# Reading the surface of CheW

The surface we are covering is mostly beta strand, with a short helical stretch and some loop at its edges. It is rich in valines, with acidic and basic side chains scattered around them. It belongs to the chemotaxis protein CheW from Maritalea, and we approach it with a helical minibinder of 84 residues.

The target sequence: MDVDQMQVVCFEVGGQLLSMDVTWVSDVHKLDGLTPVPKAPSIVAGVLNLRGRIVLALNLGQILGGKQGEKAASLMINVQYLNESYGFLVDSVRDVVSLARDQVQPCPHHIDPVLASFARGTVRHEGRLMTILEVDGMIKSMLSQDLMHCA

The starting binder: SFKNLRQAGASNEDLRLFIEMIQDDRFDDLDKEMDKVDDEFEKKMDELKKKGESEEVLNKLRAEYGKKFFEILDKYKEKKKALQ

A model of the two together, with the target as the first chain:
């Protein structure tokens, strides 16, 4: 097995090209409505029931310190973490690609500090800077009382 | 899940096509068909694992799952071509 490769799902949020390891992705869904969660931080977009499972929908644009796209988010990337279901709201899902691990570079200095704090690194993809998210670290930070209170 | 699909033999291109399909309202019927395939696979896989079935038996179910997924992708390609 070639341990020097990683497979990522590529997607867009607020004009930013992002990705995550494909092994995190349980599914990709069209968003069909959310139930608001009273008094939740703004990063919590709501909840929904998918086939008997409660999915906590997260506004990925808010988590990364950027704007959600001007259009209502219509897509969600579903992720399993510690037997809980999370959905990340995204603008579009573009591709599934293989990356060489040794091509992953540190985040440039000009990149959003919040995005950088959740990044595994960056790569150039089709002439654009693509940021690879550290999904488990990002969810752990979200579950932290400090992050939940900062919303 | 993408993990299950990859384990069943889906390539990056197969997954890209699947992502393309689910983002297009014209193919909601195929998306729903795939949901049923996923649900059936998960249920059967859980039952076989609970019985302690061999890895050979589990792999046969994965092959069946992959076949159904690829059939749905073939329907997608055909329908897309016809719609131009």
């Amino acid at each position: 097995m070639d341990v020097d490769q990683m497979q990522v799902v590529c997607f867009e949020v607020g004009g930013q090209l992002l990705s995550m390891d494909v092994t995190w992705v349980s599914d990709v869904h069209k968003l069909d409505g959310l139930t608001p969660v009273p008094k939740a931080p703004s990063i919590v977009a709501g909840v929904l029931n998918l086939r008997g499972r409660i999915v906590l929908a997260l506004n990925l644009g808010q988590i990364l310190g950027g704007k959600q796209g001007e259009k209502a988010a219509s897509l969600m990337i579903n992720v399993q973490y510690l037997n809980e279901s999370y959905g990340f709201l995204v603008d579009s899902v573009r591709d599934v690609v293989s990356l060489a691990r040794d091509q992953v570079q540190p985040c440039p200095h000009h990149i959003d500090p919040v995005l950088a704090s959740f990044a595994r690194g960056t790569v150039r993809h089709e002439g654009r800077l693509m940021t690879i998210l550290e999904v488990d670290g990002m969810i752990k930070s979200m579950l932290s009382q400090d992050l939940m209170h900062c919303a | 899940s993408f993990k299950n699909l990859r384990q069943a033999g889906a390539s990056n291109e197969d997954l890209r096509l699947f992502i393309e399909m689910i983002q297009d309202d014209r193919f909601d019927d195929l998306d729903k068909e795939m949901d049923k395939v996923d649900d059936e696979f998960e249920k059967k896989m859980d039952e076989l694992k609970k019985k302690g079935e061999s890895e050979e038996v589990l792999n046969k179910l994965r092959a069946e799952y992959g076949k159904k997924f690829f059939e749905i992708l073939d329907k997608y390609k055909e329908k897309k071509k016809a719609l131009q």

All structures and binding effects here are computed, and none has been tested by experiment. At each step, a script mutates the running best and we compare the two.

## Around the target's Gln7

We begin with R6K and N12Y together. Should both be made, recognition of the target is predicted to deteriorate sharply. The binder's Arg6 starts against the target's Gln7 and Val22, while its Asn12 hydrogen-bonds to Gln7 and Ser98 and touches Val96. The variant has no reliable placement, and we cannot separate the two mutations.

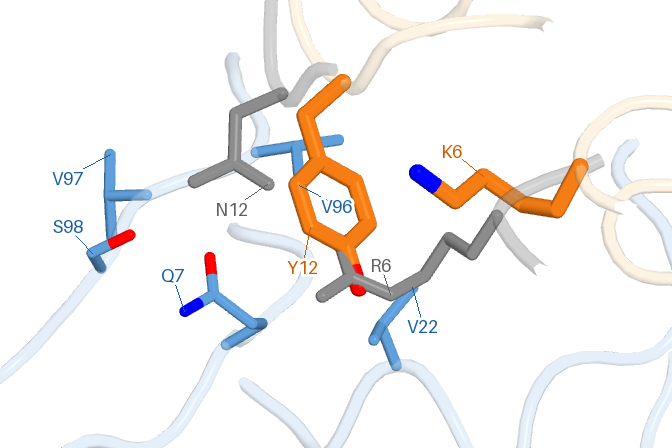
R6K and N12Y near the target's Gln7, Val22 and Ser98, with old side chains gray, new ones orange and target residues blue. Throughout, dashed lines are the polar contacts of just the one model drawn; the text follows the consensus of the predictions, so the two can differ.

Next comes N12L. By the model's reckoning, this variant is about as good a binder as the running best. Leucine gives up the hydrogen bonds but rests against the target's Gln7 and Val96, so nonpolar contact may compensate. We keep asparagine.

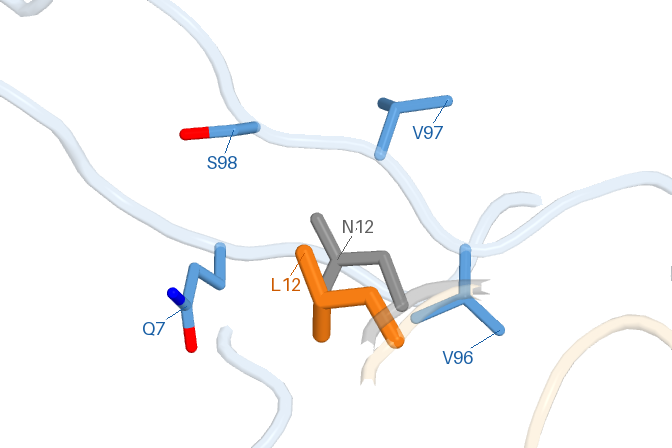
N12L beside the target's Gln7, Val96, Val97 and Ser98.

After R6S, the predicted affinity is higher. The short serine leaves the target's Val22 and only grazes Gln7, while the binder's Asn12 gains contact with Val97. These shifts do not clearly explain the gain. R6S is carried forward.

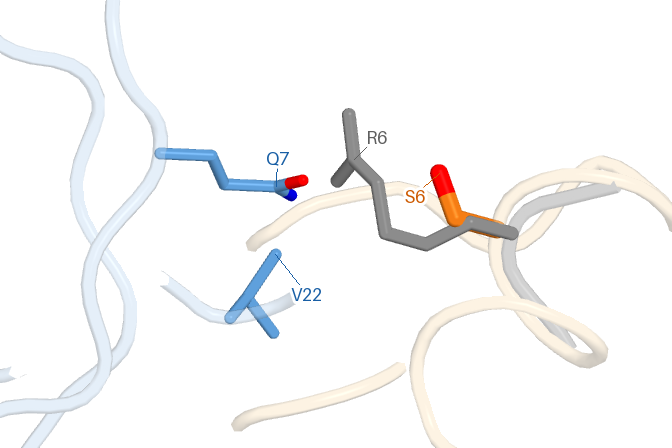
R6S beside the target's Gln7 and Val22.

## The valine patch and neighboring strands

Now we try F2N. Against the target, this form is predicted to perform far worse than the running best. The binder's Phe2 lies against the target's Val22, Val25, Asp27 and Val28, with a backbone hydrogen bond to Val25. With asparagine, the model finds no convincing pose. A small amide presumably cannot replace the ring on this greasy patch.

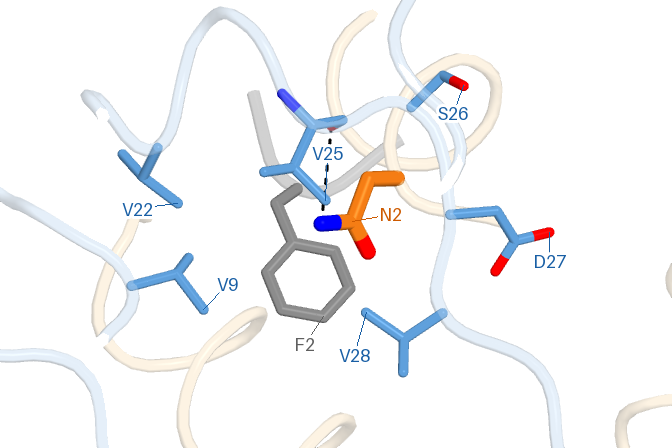
F2N among the target's Val9, Val22, Val25 and Val28.

The next step pairs R16T with Q23F, and the computed effect on target engagement is a large reduction. Like arginine, the binder's Thr16 touches the target's Asp95, and it adds a hydrogen bond to the Val96 backbone. Phe23 keeps glutamine's contact with Leu75 and spreads across Val28, His29, Lys30 and Val93, but loses the hydrogen bond to the Val93 backbone. Either that loss or the missing positive charge could outweigh the broader contact.

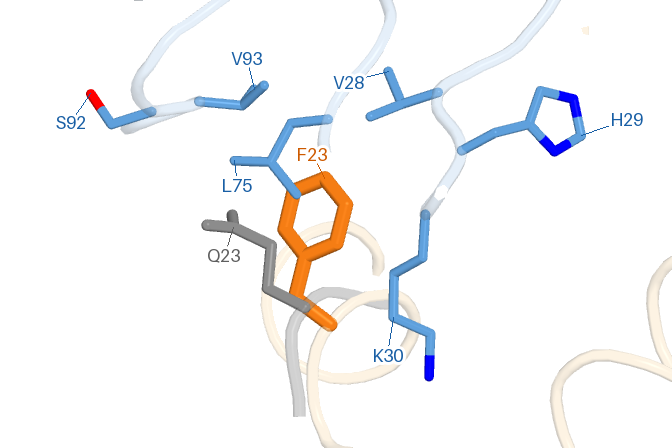
Q23F near the target's Val28, Lys30, Leu75 and Val93.

With N12V and D28L, one would expect weaker binding than with the running best. The binder's Val12 retains contact with the target's Gln7, Val96 and Val97 but cannot hydrogen-bond. Leu28 drops aspartate's salt bridge to the target's Lys30. Since leucine is tolerated at position 12, I suspect the salt bridge, though valine's poor fit to helices could also matter.

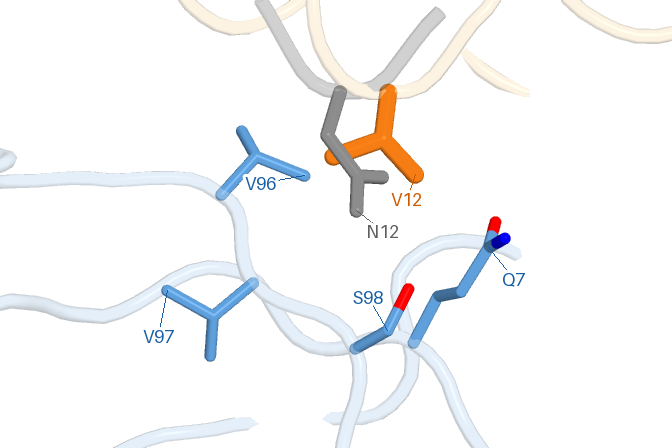
N12V beside the target's Gln7, Val96, Val97 and Ser98.

Should I22E be made, predicted recognition will continue essentially unaltered. Isoleucine rests on the target's Val28, whereas glutamate hydrogen-bonds to that residue's backbone and presses against the like-charged Asp27. The binder's Asp28 also loses its bridge to Lys30. Gains and costs may cancel, and isoleucine stays.

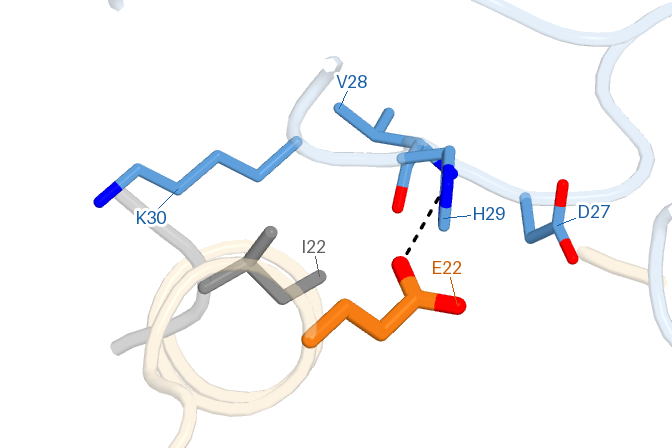
I22E beside the target's Asp27, Val28, His29 and Lys30.

Then we combine F18Y and I19A. By the model's reckoning, this is a stronger binder than the running best. Neither ring at position 18 makes a lasting contact with the target here. Ala19 touches the target's Val93 as isoleucine does, and the binder's Gln23 now packs there too. A smaller side chain may let the helix settle closer, but neither mutation can claim the credit alone. Both are carried forward.

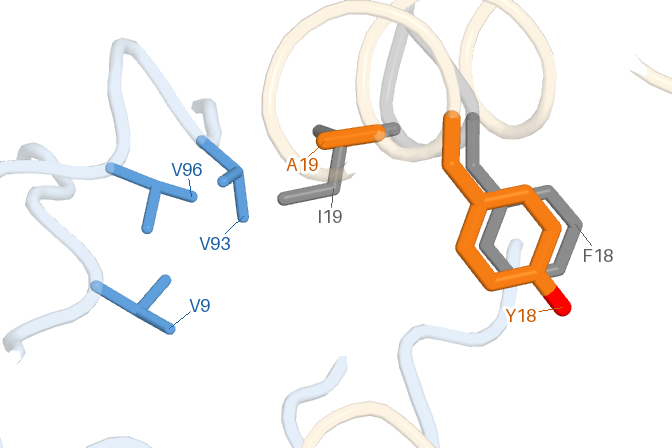
F18Y and I19A, with the target's Val9, Val93 and Val96.

After L15M and Q23W, the predicted affinity is much lower. The binder's Leu15 normally rests on the target's Val96, while Gln23 fits against Leu75 and Val93 and bonds to the latter's backbone. The variant cannot be placed with confidence. Tryptophan may be too bulky, although methionine could share the blame.

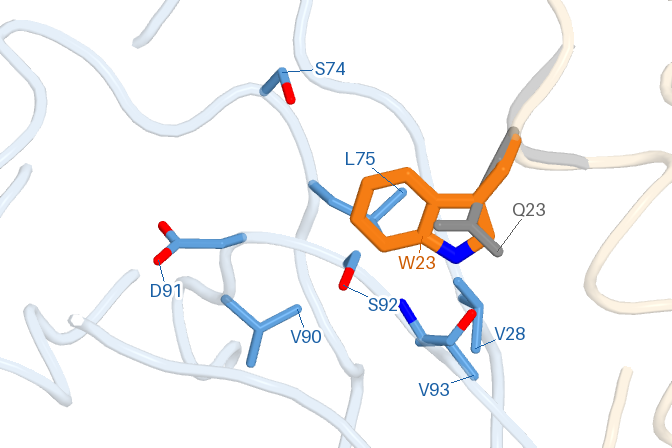
Q23W, laid onto the earlier design's pose, near the target's Val28, Leu75 and Val93.

Now take R16K with A19V. This form is predicted to perform on a par with the running best. The binder's Lys16 keeps the contact with the target's Asp95 and adds a salt bridge, Val19 stays on Val93, and Tyr18 finds a hydrogen bond to Asp27. These conservative mutations seem to suit the site, but neither is kept.

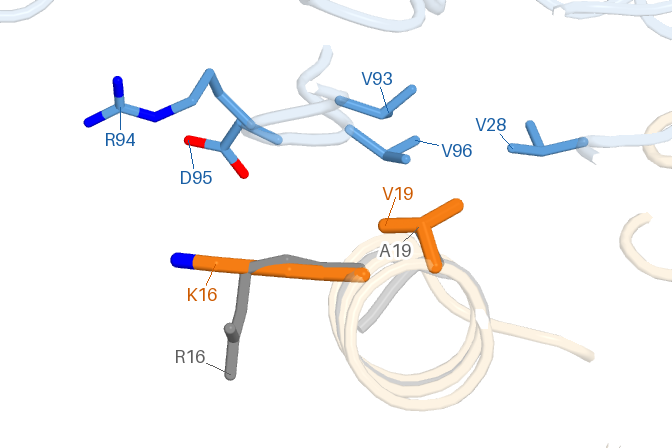
R16K and A19V near the target's Val93, Arg94 and Asp95.

## The strand edge at the target's Ser26

For S1A with A19I, computed target engagement is comparable to the running best. The binder's first residue trades contact with the target's Ser26 for a backbone hydrogen bond to Asp27, which needs no particular side chain. Ile19 still touches Val93, so smallness at position 19 looks less than essential. Neither mutation is retained.

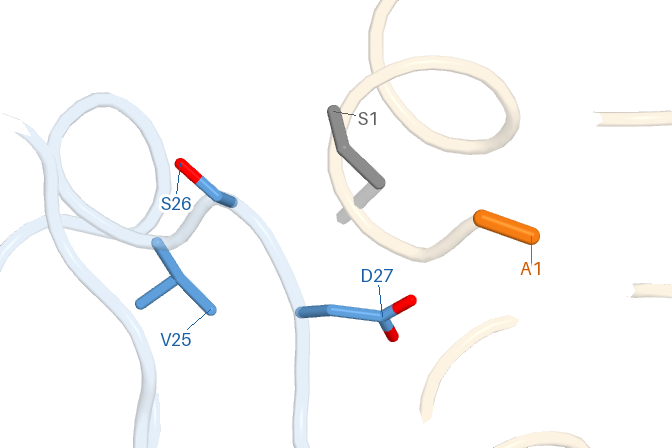
S1A beside the target's Val25, Ser26 and Asp27.

One would expect the next variant, K3F, to bind far more weakly than the running best. Lysine touches the target's Thr23, whereas phenylalanine lies against Ser26 and pairs with its backbone. The binder's Phe2 gains contacts, but its Ser6 loses a hydrogen bond to Gln7 and its Gln23 stops packing against Val93. The ring may shift the binder's seating, though these changes hardly explain so large a drop.

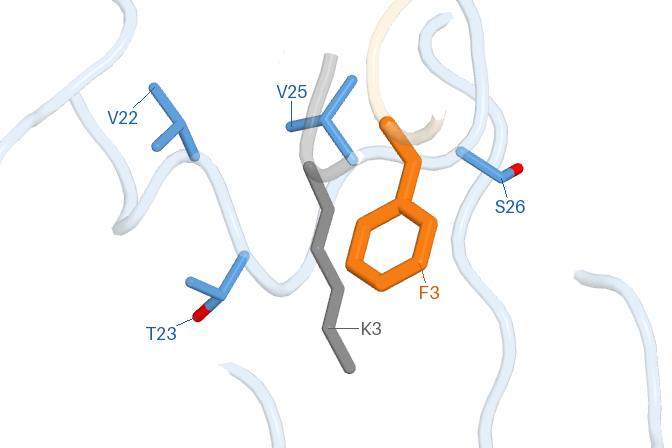
K3F near the target's Val22, Thr23, Val25 and Ser26.

## The Arg51 loop and beyond

Should D35Y be made, recognition is expected to stay much the same. The binder's Asp35 forms a salt bridge with the target's Arg51 but sits near the like-charged Asp27. Tyrosine removes both effects and still leans on Arg51, while the binder's Asp39 loses its own bridge there. Relieved repulsion may offset lost attraction. We keep aspartate.

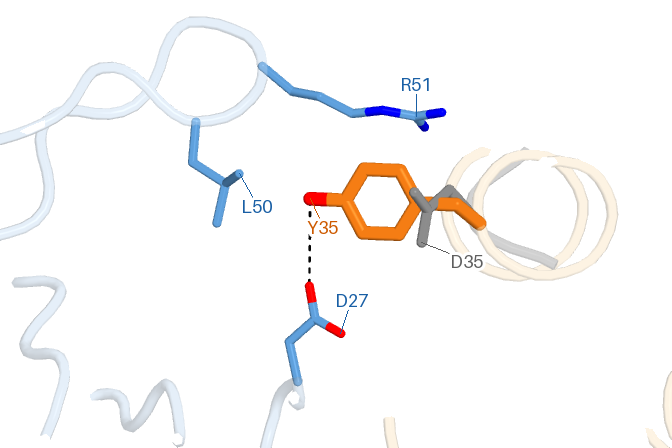
D35Y near the target's Asp27, Leu50 and Arg51.

By the model's reckoning, G66S binds about as well as the running best. This position lies in the binder's fourth helix, where neither residue keeps contact with the target. Little change is unsurprising, and glycine stays.

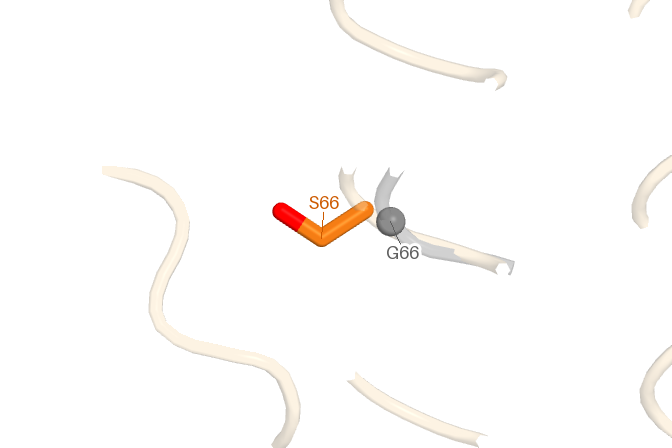
G66S, with no target residue close enough to be drawn.

## Around the target's Val22 and Asp27

After S6R, the predicted affinity is higher. Serine's hydrogen bond to the target's Gln7 gives way to arginine lying along Val22 and Thr23. The binder's Phe2 also gains Val9 and a backbone bond to Ser26. This reverses an earlier favorable mutation, but the binder now carries Tyr18 and Ala19, and arginine no longer touches Gln7. Its value may depend on that context. We carry it forward.

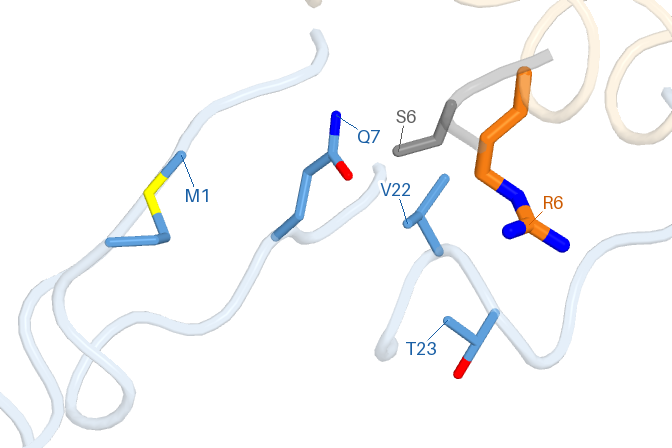
S6R near the target's Gln7, Val22 and Thr23.

With F2R and I22L, the binder is predicted to perform far worse than the running best. Its Phe2 covers the target's Val9, Val22, Val25, Val28 and Val96, and its Ile22 touches Val28 and His29. No dependable pose emerges for the variant. Given F2N, a charge among the valines is the likelier cause, though I22L is not tested alone.

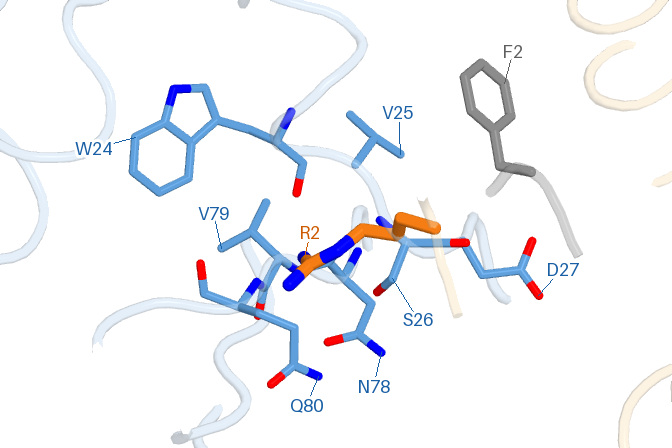
F2R, laid onto the earlier design's pose, near the target's Trp24, Val25, Ser26 and Asp27.

## Beside the target's Asp95

For R16L, computed target engagement falls steeply. Arginine lies against the target's Asp95, and with leucine the model cannot settle on a placement. Lysine is tolerated here and threonine is not, each alongside another mutation. Together these results suggest a preference for a long, positive side chain.

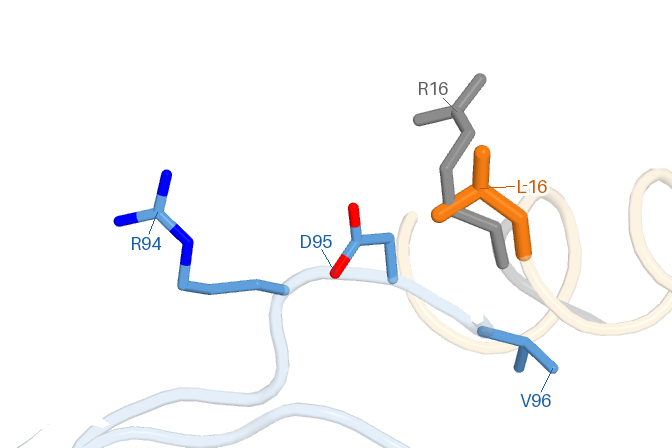
R16L beside the target's Arg94, Asp95 and Val96.

## The whole interface

The overall best design comes from the S6R step. It differs from the start only by F18Y and I19A, yet it is predicted to bind far better, with a confidently modeled interface.

Its sequence: SFKNLRQAGASNEDLRLYAEMIQDDRFDDLDKEMDKVDDEFEKKMDELKKKGESEEVLNKLRAEYGKKFFEILDKYKEKKKALQ

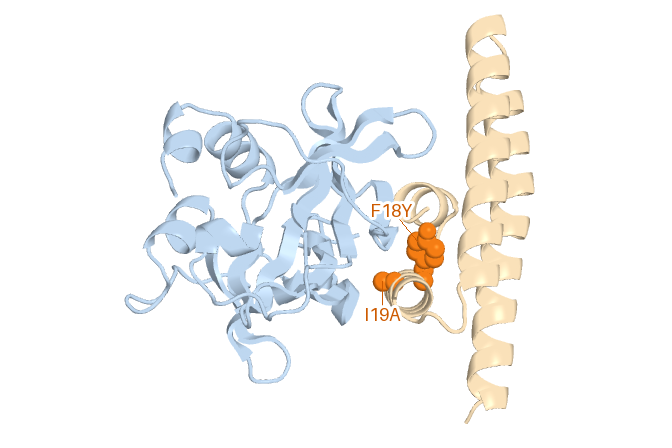
The final complex, with the target pale blue, the binder pale orange and side chains that differ from the start as orange spheres.

So what does this target want? The predictions favor a large hydrophobic ring at binder position 2, covering the valines while the nearby backbone pairs with the target's Ser26. They favor a positive side chain at 16 beside Asp95, and glutamine at 23 bonding to the Val93 backbone. Tyr18, which reaches Asp27 in this design, is favored together with Ala19, though valine and isoleucine also appear acceptable at 19.

Around that core, the modeled binder sets Arg6 against the target's Val22 and Thr23, Asn12 by Gln7 and Ser98, and Leu15 on Val96. Acidic residues at 25 and 28 meet Lys30, and those at 35, 39 and 42 meet Arg51. There is some latitude, with leucine tolerated at 12, glutamate at 22 and tyrosine at 35.

The predictions disfavor polar or charged replacements at position 2, phenylalanine at 3 and leucine at 16. Less certainly, because the evidence comes from paired mutations, they also argue against aromatic rings at 12 and 23 and against losing the acid at 28.